# Fitting a nanobody to molybdenum cofactor biosynthesis protein B

This site on *Bacillus cereus* molybdenum cofactor biosynthesis protein B combines exposed leucine and tyrosine side chains with a rim carrying both positive and negative charge. A binder has to cover the nonpolar surface while giving the charged groups suitable partners or access to water.

Target sequence: MSVTEHKKQAPKEVRCKIVTISDTRTEETDKSGQLLHELLKEAGHKVTSYEIVKDDKESIQQAVLAGYHKEDVDVVLTNGGTGITKRDVTIEAVSALLDKEIVGFGELFRMISYLEDIGSSAMLSRAIGGTIGRKVVFSMPGSSGAVRLAMNKLILPELGHITFELHRQ

Starting nanobody: QVQLVESGGGLVQPGGSLRLSCAASGFTFSNHPMTWVRQAPGKGPEWIAVIFVKGVTFRTDSTKGRFTISRDNAKNTLYLQMTSLKPEDTALYYCAKNGSISKDGEYRGPGTQVTVSS

The two are predicted to dock like this:
Amino acid sequence: MSVTEHKKQAPKEVRCKIVTISDTRTEETDKSGQLLHELLKEAGHKVTSYEIVKDDKESIQQAVLAGYHKEDVDVVLTNGGTGITKRDVTIEAVSALLDKEIVGFGELFRMISYLEDIGSSAMLSRAIGGTIGRKVVFSMPGSSGAVRLAMNKLILPELGHITFELHRQ
Amino acid sequence: QVQLVESGGGLVQPGGSLRLSCAASGFTFSNHPMTWVRQAPGKGPEWIAVIFVKGVTFRTDSTKGRFTISRDNAKNTLYLQMTSLKPEDTALYYCAKNGSISKDGEYRGPGTQVTVSS
Repeated sequence: MSVTEHKKQAPKEVRCKIVTISDTRTEETDKSGQLLHELLKEAGHKVTSYEIVKDDKESIQQAVLAGYHKEDVDVVLTNGGTGITKRDVTIEAVSALLDKEIVGFGELFRMISYLEDIGSSAMLSRAIGGTIGRKVVFSMPGSSGAVRLAMNKLILPELGHITFELHRQ
Repeated sequence: QVQLVESGGGLVQPGGSLRLSCAASGFTFSNHPMTWVRQAPGKGPEWIAVIFVKGVTFRTDSTKGRFTISRDNAKNTLYLQMTSLKPEDTALYYCAKNGSISKDGEYRGPGTQVTVSS
């Protein structure tokens, strides 16, 4: 079955958990998390869980695990902690949990970020997507620009058929 | 056809230990996260430990670190080492493929009973 045929069969509503990774944000100041909520709602999807966790490997993994075990979550979206400093541990934390990496997500994110957003600084922008069981995780930088790019160009166009494919296994 | 068969349960005194096993067949065991779930009479299912494909493990806080999940991919077998057992650990223990904890999860075994009593 082709990608186009899978998109026609994809569920219309995907249930999502949002995880913001920040030592400092609150629900009121979490602009990138708020943008994720808005973009998902506008696309006809549902946010069933939301939390803010610190820039800490165990905290990030526990947040993803909580989504993995929730019956009403199909996708976990994380934002933040993806730079290159010692406190930026999201990529390592999430990568350890994945069954398979969707390597094209990070590749295309950086390519589009280079061409349309931040130029050579895209080299420093880490992003990862991959499967855990029948669910998918996408991790992206915590800026509003990065969230808008990842969601509009990559995640939202493909989200329905990715979850359709995973539910078939 | 996916099959999961648990063993190793039984009656044990408080403070005792048990090792549960889950024999898996009908799928590529090493490619899937595996979860131990327990269900006490009249209660909903509770995940207690999970092991991911790359070997990372997690345990629910309610067991206070007394239970350890492991897997042997060469033998297609999942394990739960239980120590310092308490009466509240009395439950049906079963393994599940791909992390669904509901009783209607797509692939779970029939379970093995653990009863902790004096």

All structures and binding outcomes here are computational predictions, with none measured. Numbering runs sequentially along each chain and follows no antibody scheme.

The nanobody's CDR2 loop covers target Leu65, Ala96 and Leu97, CDR1 meets target Tyr68, and CDR3 runs past target Glu71 and Arg134. Each variant is built on and compared with the incumbent, the best design so far, which is initially the starting nanobody. Substitutions always refer to the binder.

## The CDR2 aromatics and their surroundings

Variant 1 is P33A/F58L/S100V. Binder Pro33 rests against target Tyr68, Asp99 and Gly133, Phe58 covers target Gln61, Leu65 and Leu97, and Ser100 hydrogen-bonds to target Glu71. The variant ranks about the same and is not kept. Ala33 only grazes the surface, Leu58 misses target Leu97, and Val100 has no stable partner. New contacts, including binder Phe52 against target Ile132, may compensate.

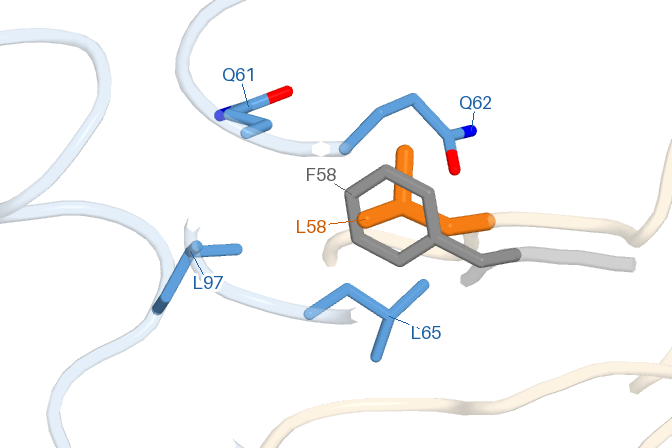
F58L, with the old side chain gray and the new one orange, beside target Gln61, Leu65 and Leu97 in blue. Each close-up shows one of several predicted models, with close polar atoms joined by dashes; some don't hold up in repeat predictions, and the text doesn't count them.

In variant 2, F52Y/V53W/S100Y, the Ser100 position changes along with Phe52, which contacts target Leu65, Tyr68 and Leu97, and Val53, which meets target Asp99. It ranks worse. Tyr52 hydrogen-bonds to target His69 and Trp53 to the target's Leu97 backbone, but the nanobody shifts and Pro33 loses its contacts. The added bulk probably disturbs the original fit.

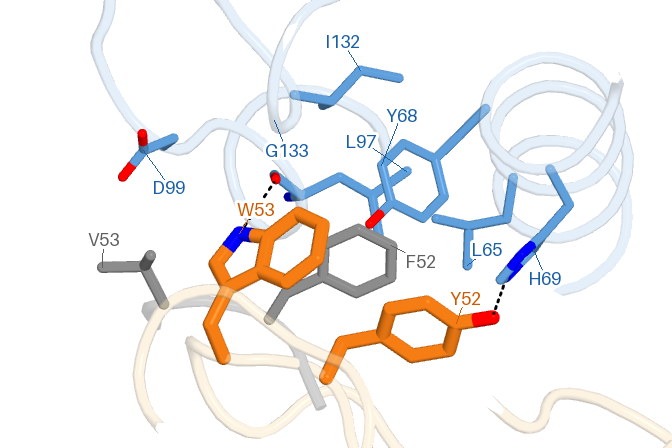
F52Y/V53W among target Leu65, Tyr68, His69, Leu97 and Ile132.

Variant 3, N31D/P33A/F58L, again trims Pro33 and Phe58, and replaces Asn31, which brushes target Asp99. This combination ranks worse. Leu58 falls short of target Leu97, and binder Phe52 loses target Leu65 and Tyr68. Compared with variant 1, either an acid near target Asp99 or the absence of S100V could explain the difference.

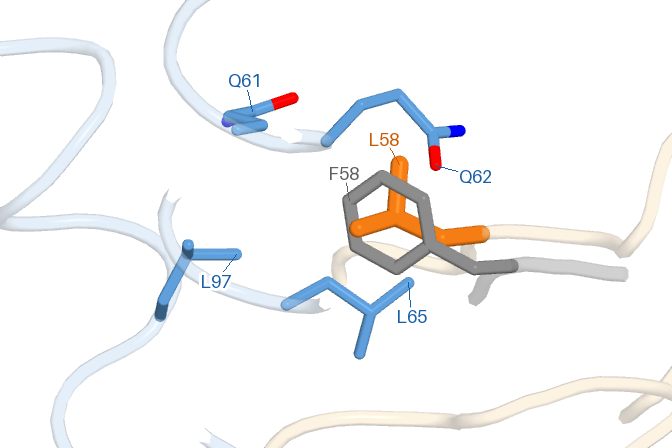
F58L beside target Gln61, Gln62, Leu65 and Leu97.

Variant 4 carries F58T/N98E/E106D. Besides Phe58, it alters Asn98, which has a backbone hydrogen bond to target Tyr68 and touches target Gly133, and Glu106, which forms a salt bridge with target Arg134. It ranks far worse. No reliable binding mode emerges, so lost nonpolar cover at position 58 is only a possible cause.

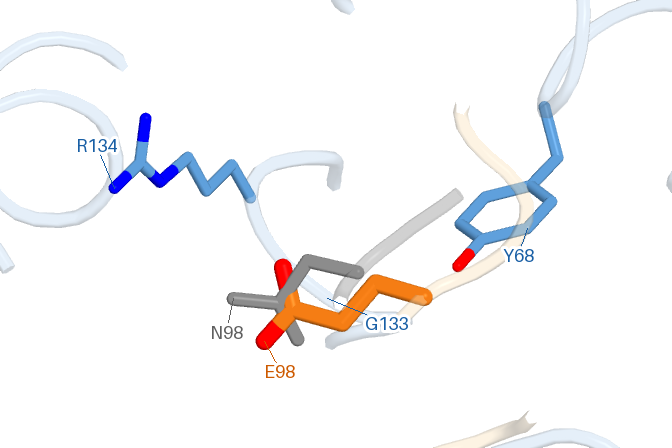
N98E near target Tyr68, Gly133 and Arg134.

## CDR3 along the charged rim

N31R/I101Q/E106S, variant 5, replaces the peripheral Asn31, the salt-bridging Glu106, and Ile101, whose backbone bonds to target Glu71. The ranking hardly moves, and the incumbent stays. Ser106 gives up the bridge, while Gln101 hydrogen-bonds to target Glu71 and binder Ser100 gains target His69. The bridge thus appears dispensable or replaceable.

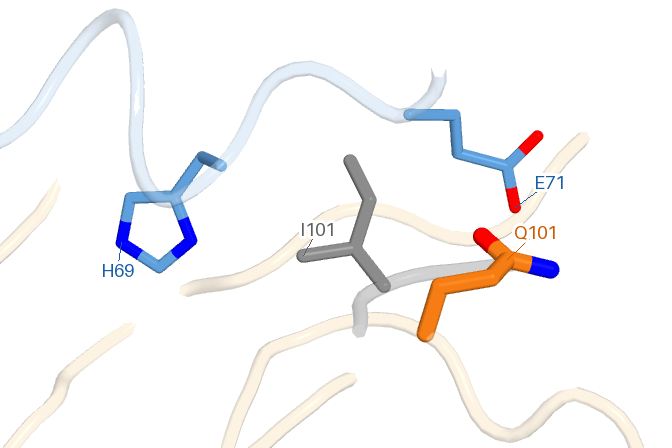
I101Q with target His69 and Glu71.

Variant 6 makes I101H alone, at that same backbone contact with target Glu71. It ranks level with the incumbent and is set aside. His101 lies against target Glu71 and bonds to the target's His69 backbone. The isoleucine side chain seems to offer nothing unique here.

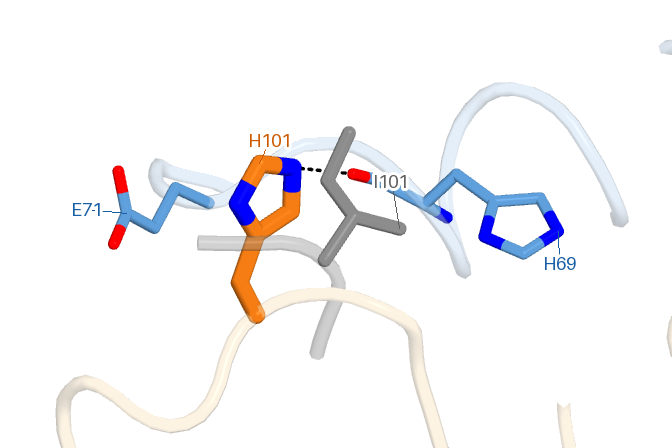
I101H with target His69 and Glu71.

## The central patch and its flanking loops

Variant 7, P33R/V53K/E106Y, replaces the proline and valine that touch target Asp99, plus the glutamate paired with target Arg134. It ranks far worse, and the nanobody cannot be placed with confidence. Positive charges near an aspartate look attractive, but these long side chains may not fit where compact ones sit.

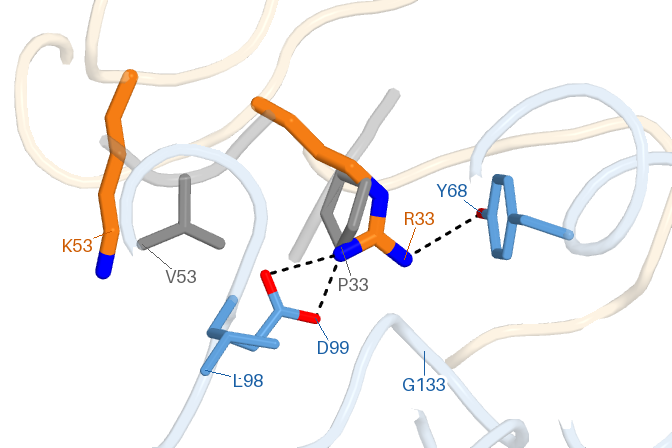
P33R/V53K near target Tyr68, Asp99 and Gly133.

In variant 8, V50S/G99V/S102Y, the outgoing Val50 touches target His69, while Gly99 and Ser102 make backbone hydrogen bonds to target Tyr68 and Glu71, respectively. The result ranks far worse, with an uncertain pose. Valine may forbid a loop shape that glycine allows, though all three substitutions are suspects.

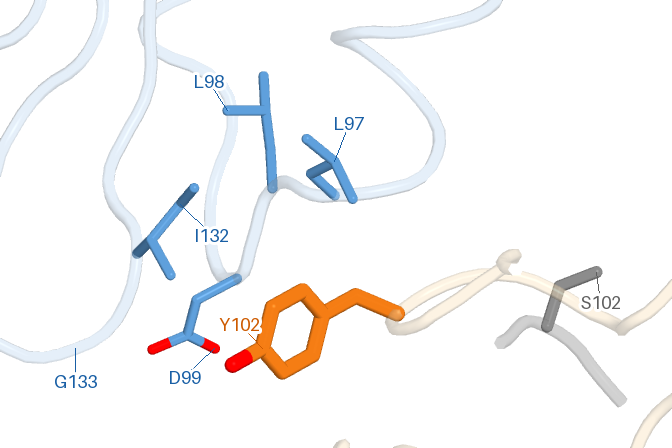
S102Y near target Leu97, Asp99 and Ile132, with the old binder overlaid on the new pose.

Variant 9, V50T/F52M/V56F, changes CDR2 at Val50 beside target His69, Phe52 on the leucine patch and Val56 against target Ala96. It too ranks far worse. Its contacts are unreliable, but reshaping three nearby side chains plausibly spoils a close nonpolar fit.

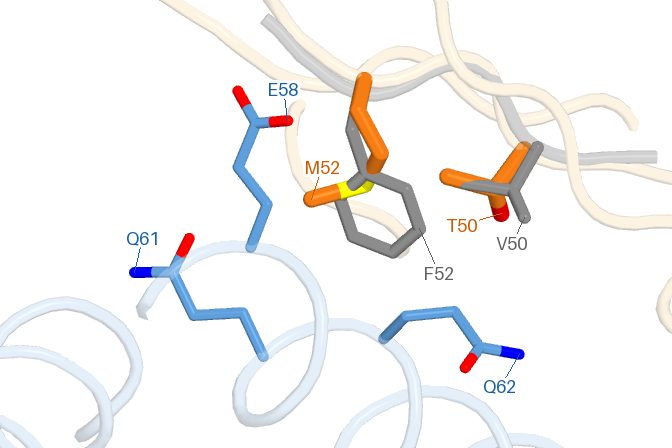
V50T/F52M near target Glu58, Gln61 and Gln62, with the old binder overlaid on the new pose.

P33R/F58L/N98D makes variant 10, altering two binder residues that contact target Tyr68 and Gly133, along with the ring over target Leu97. It ranks far worse and has no dependable pose. Arg33 is shared with variant 7, but the individual effects cannot be separated.

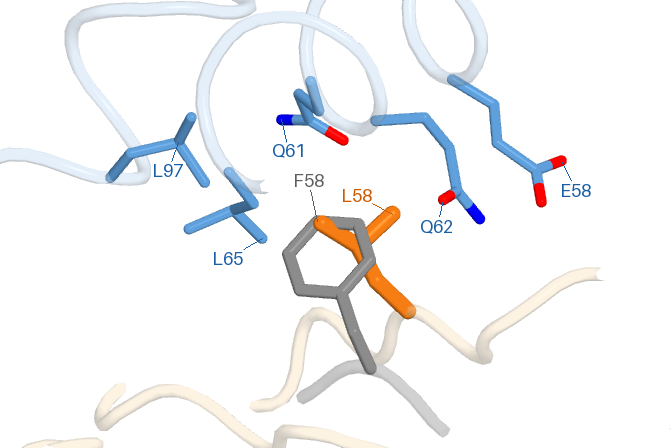
F58L with target Gln61, Gln62, Leu65 and Leu97.

Variant 11, F58L/S102Y/E106P, replaces that same ring and the binder's partners for target Glu71 and Arg134. It ranks worse. Tyr102 keeps the backbone bond and reaches target Arg134 and Lys135, but the salt bridge disappears and binder Pro33 leaves target Tyr68 and Gly133. Extra rim contact apparently does not repay the losses.

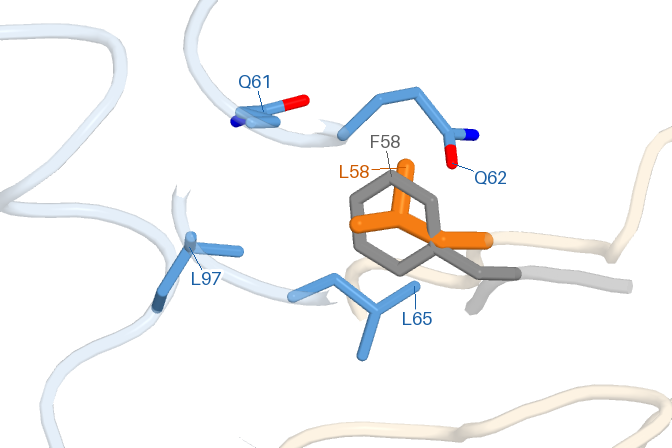
F58L and the surrounding target Gln61, Leu65 and Leu97.

Variant 12 is P33N/K54I/F58L. Alongside the Pro33 and Phe58 packing positions, it changes Lys54, which hydrogen-bonds to the target's Ser95 backbone and touches target Ala96. The design ranks far worse, with no trustworthy placement. Disturbing contacts in both CDR1 and CDR2 may leave too little to anchor it.

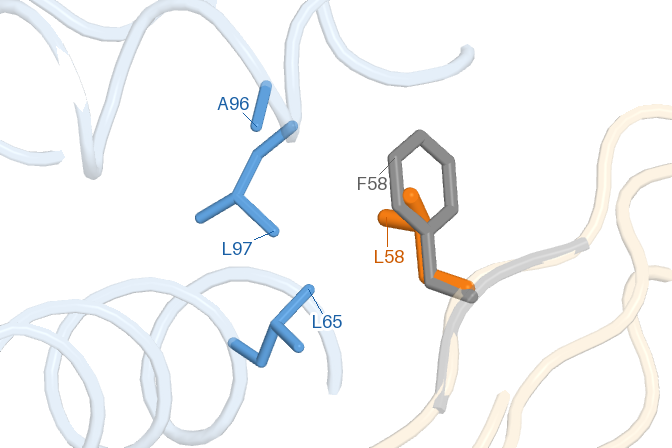
F58L near target Leu65, Ala96 and Leu97, with the old binder overlaid on the new pose.

With P33Y/S100N/S102Y, variant 13 enlarges the proline beside target Tyr68 and both serines bonded to target Glu71. It ranks far worse. Crowding is plausible, although the modelled complex is too uncertain to show it.

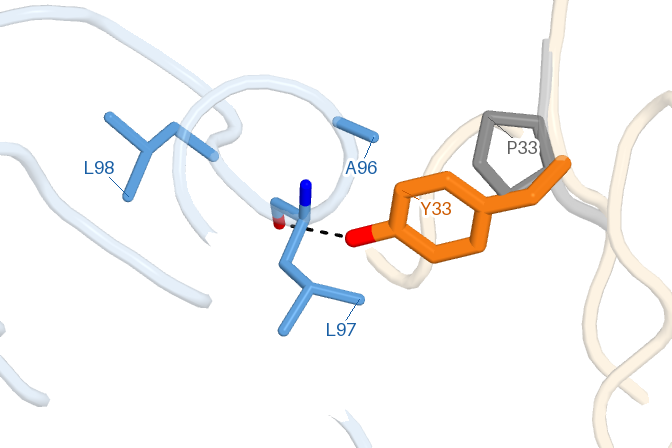
P33Y near target Ala96, Leu97 and Leu98, with the old binder overlaid on the new pose.

## CDR3 between target Tyr68 and Arg134

Variant 14, S100T/S102H/E106Q, changes those two serines and the glutamate bridging to target Arg134. It ranks slightly better and becomes the incumbent. His102 leans on target Glu71, while Thr100 and Gln106 make no lasting contact. Since polar bonds are lost, the contacts do not explain this small gain.

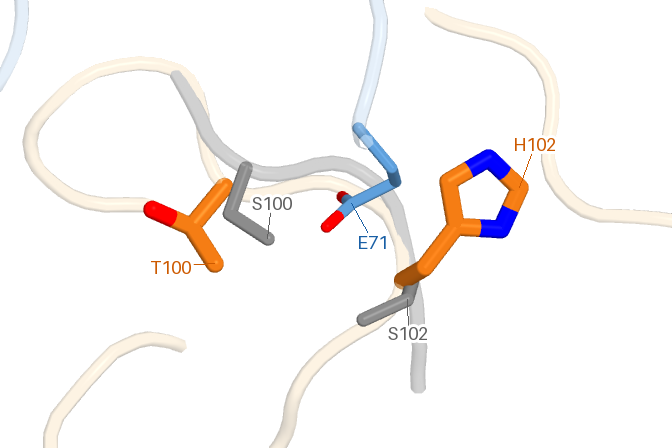
S100T/S102H beside target Glu71.

On that background, variant 15 adds N31R/F52Y/G99I, replacing Asn31 near target Asp99 and two residues that engage target Tyr68. It ranks far worse, leaving the binding mode unresolved. Arg31 is tolerated in variant 5, so suspicion falls on the added hydroxyl at 52 and the loss of glycine at 99.

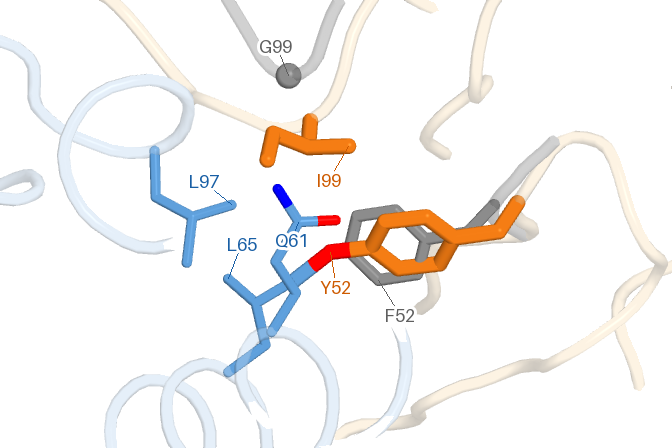
F52Y/G99I with target Gln61, Leu65 and Leu97, the old binder overlaid on the new pose.

Variant 16 is T100V/H102S/K103E. Binder Thr100 has no regular partner, His102 touches target Glu71, and Lys103 sits close to the similarly charged target Arg134. Ranking better, it takes over as incumbent. Val100 skims target Arg134, the restored Ser102 skims target Glu71, and Glu103 holds no steady contact. Relief of charge repulsion is a likely reason, though K103E is not tested alone.

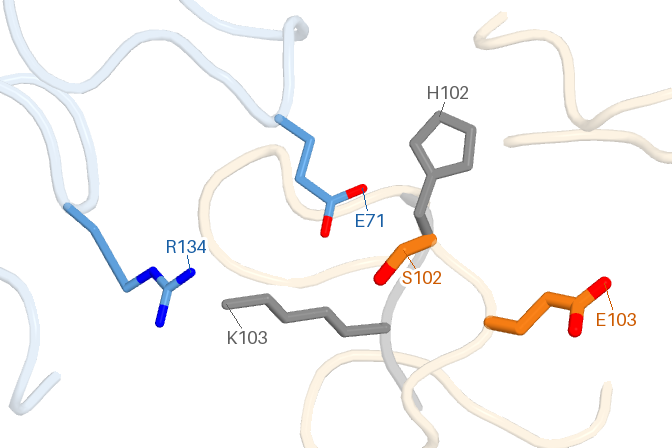
H102S/K103E with target Glu71 and Arg134.

Variant 17 makes the single substitution N98D. In the incumbent, Asn98 has its backbone bond to target Tyr68 and lies against target Gly133 and Arg134. The variant ranks better and is carried forward. Asp98 keeps the bond and the glycine contact but no longer packs against the arginine. A similarly sized, negative side chain probably suits the nearby positive charge even without a salt bridge. Its presence in variant 10 shows how other substitutions, or a different background, can hide a useful change.

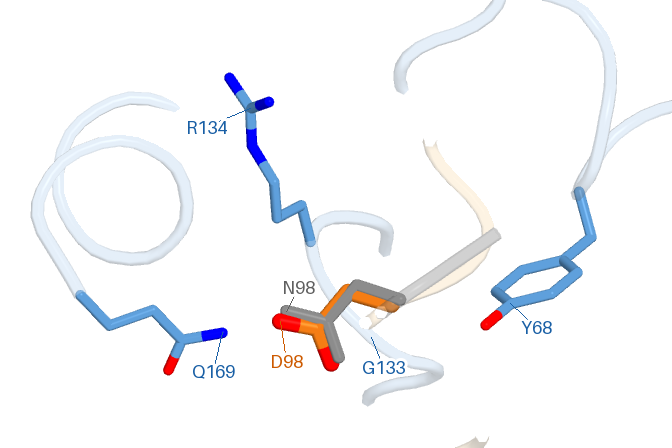
N98D among target Tyr68, Gly133, Arg134 and Gln169.

## CDR1 and CDR2 packing

Variant 18, P33M/V53K/V56W, puts larger residues where Pro33 and Val53 meet target Asp99 and Val56 meets target Ala96. It ranks far worse. No pose is convincing, perhaps because these positions lack room.

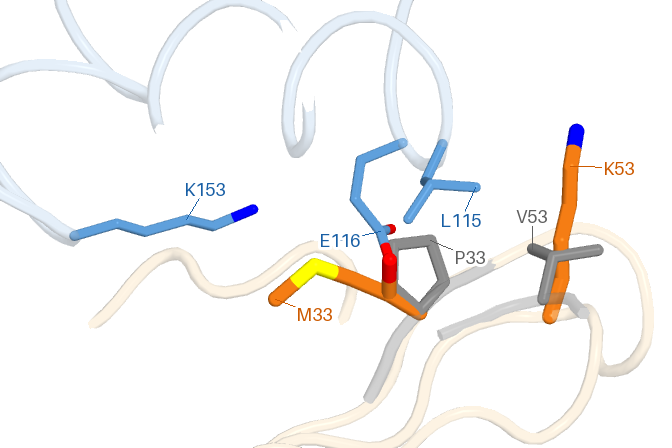
P33M/V53K near target Leu115, Glu116 and Lys153, with the old binder overlaid on the new pose.

In variant 19, P33F/F58L/D104E, the proline on target Tyr68 and the ring on target Leu97 change together with Asp104, which has no consistent partner. This ranks far worse. Phe33 touches target Tyr68, Ile132 and Gly133, but Leu58 loses target Leu97, and binder Thr35 and Val50 separate from target His69. The new ring may prop the central interface apart.

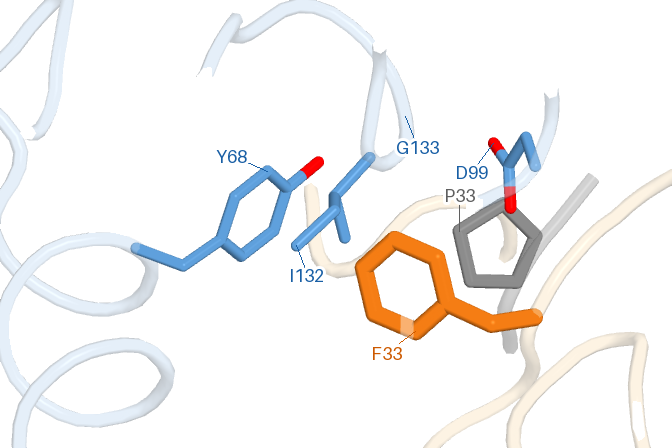
P33F against target Tyr68, Asp99, Ile132 and Gly133.

## The whole interface

The best design is variant 17, which ranks far better than the start in predicted binding. It carries N98D/S100V/K103E/E106Q, all in CDR3, with position 102 back to serine. In its model, binder Glu103 forms a salt bridge with target Arg134, binder Tyr107 lies against that arginine, and binder Ser102 hydrogen-bonds to target Glu71.

Final sequence: QVQLVESGGGLVQPGGSLRLSCAASGFTFSNHPMTWVRQAPGKGPEWIAVIFVKGVTFRTDSTKGRFTISRDNAKNTLYLQMTSLKPEDTALYYCAKDGVISEDGQYRGPGTQVTVSS

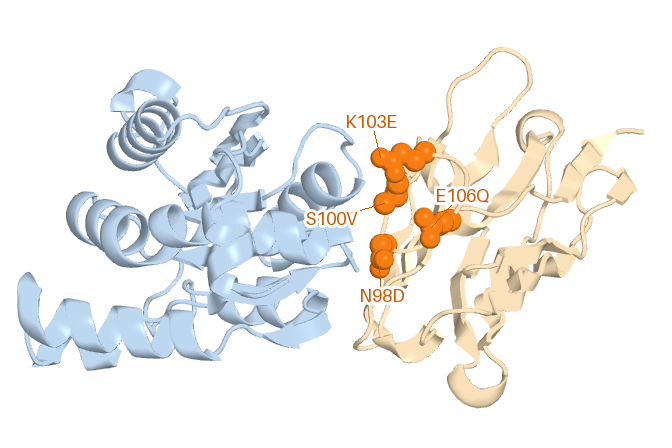
The final complex, with the target pale blue, the binder pale orange and side chains that differ from the start as orange spheres.

The predictions favor keeping the nonpolar center intact. That means compact Pro33 against target Tyr68, aromatic Phe52 and Phe58 over target Leu65 and Leu97, and Thr35, Trp47 and Val50 around target His69. At the edge, binder Val53 and Val56 supply small nonpolar contacts and Lys54 bonds to the target backbone. The evidence here comes from modelled contacts and combined substitutions, so each position's share is uncertain.

In CDR3, they favor Gly99 and Asp98 for the backbone bonds to target Tyr68, and negative charge toward target Arg134, most clearly at binder position 98 and probably at 103. Binder positions 100 to 102 and 106 allow more variety. The changes to avoid are those seen in poorly ranked variants: large residues at 33, 53 or 56, branched residues at 99, and replacement of either CDR2 phenylalanine.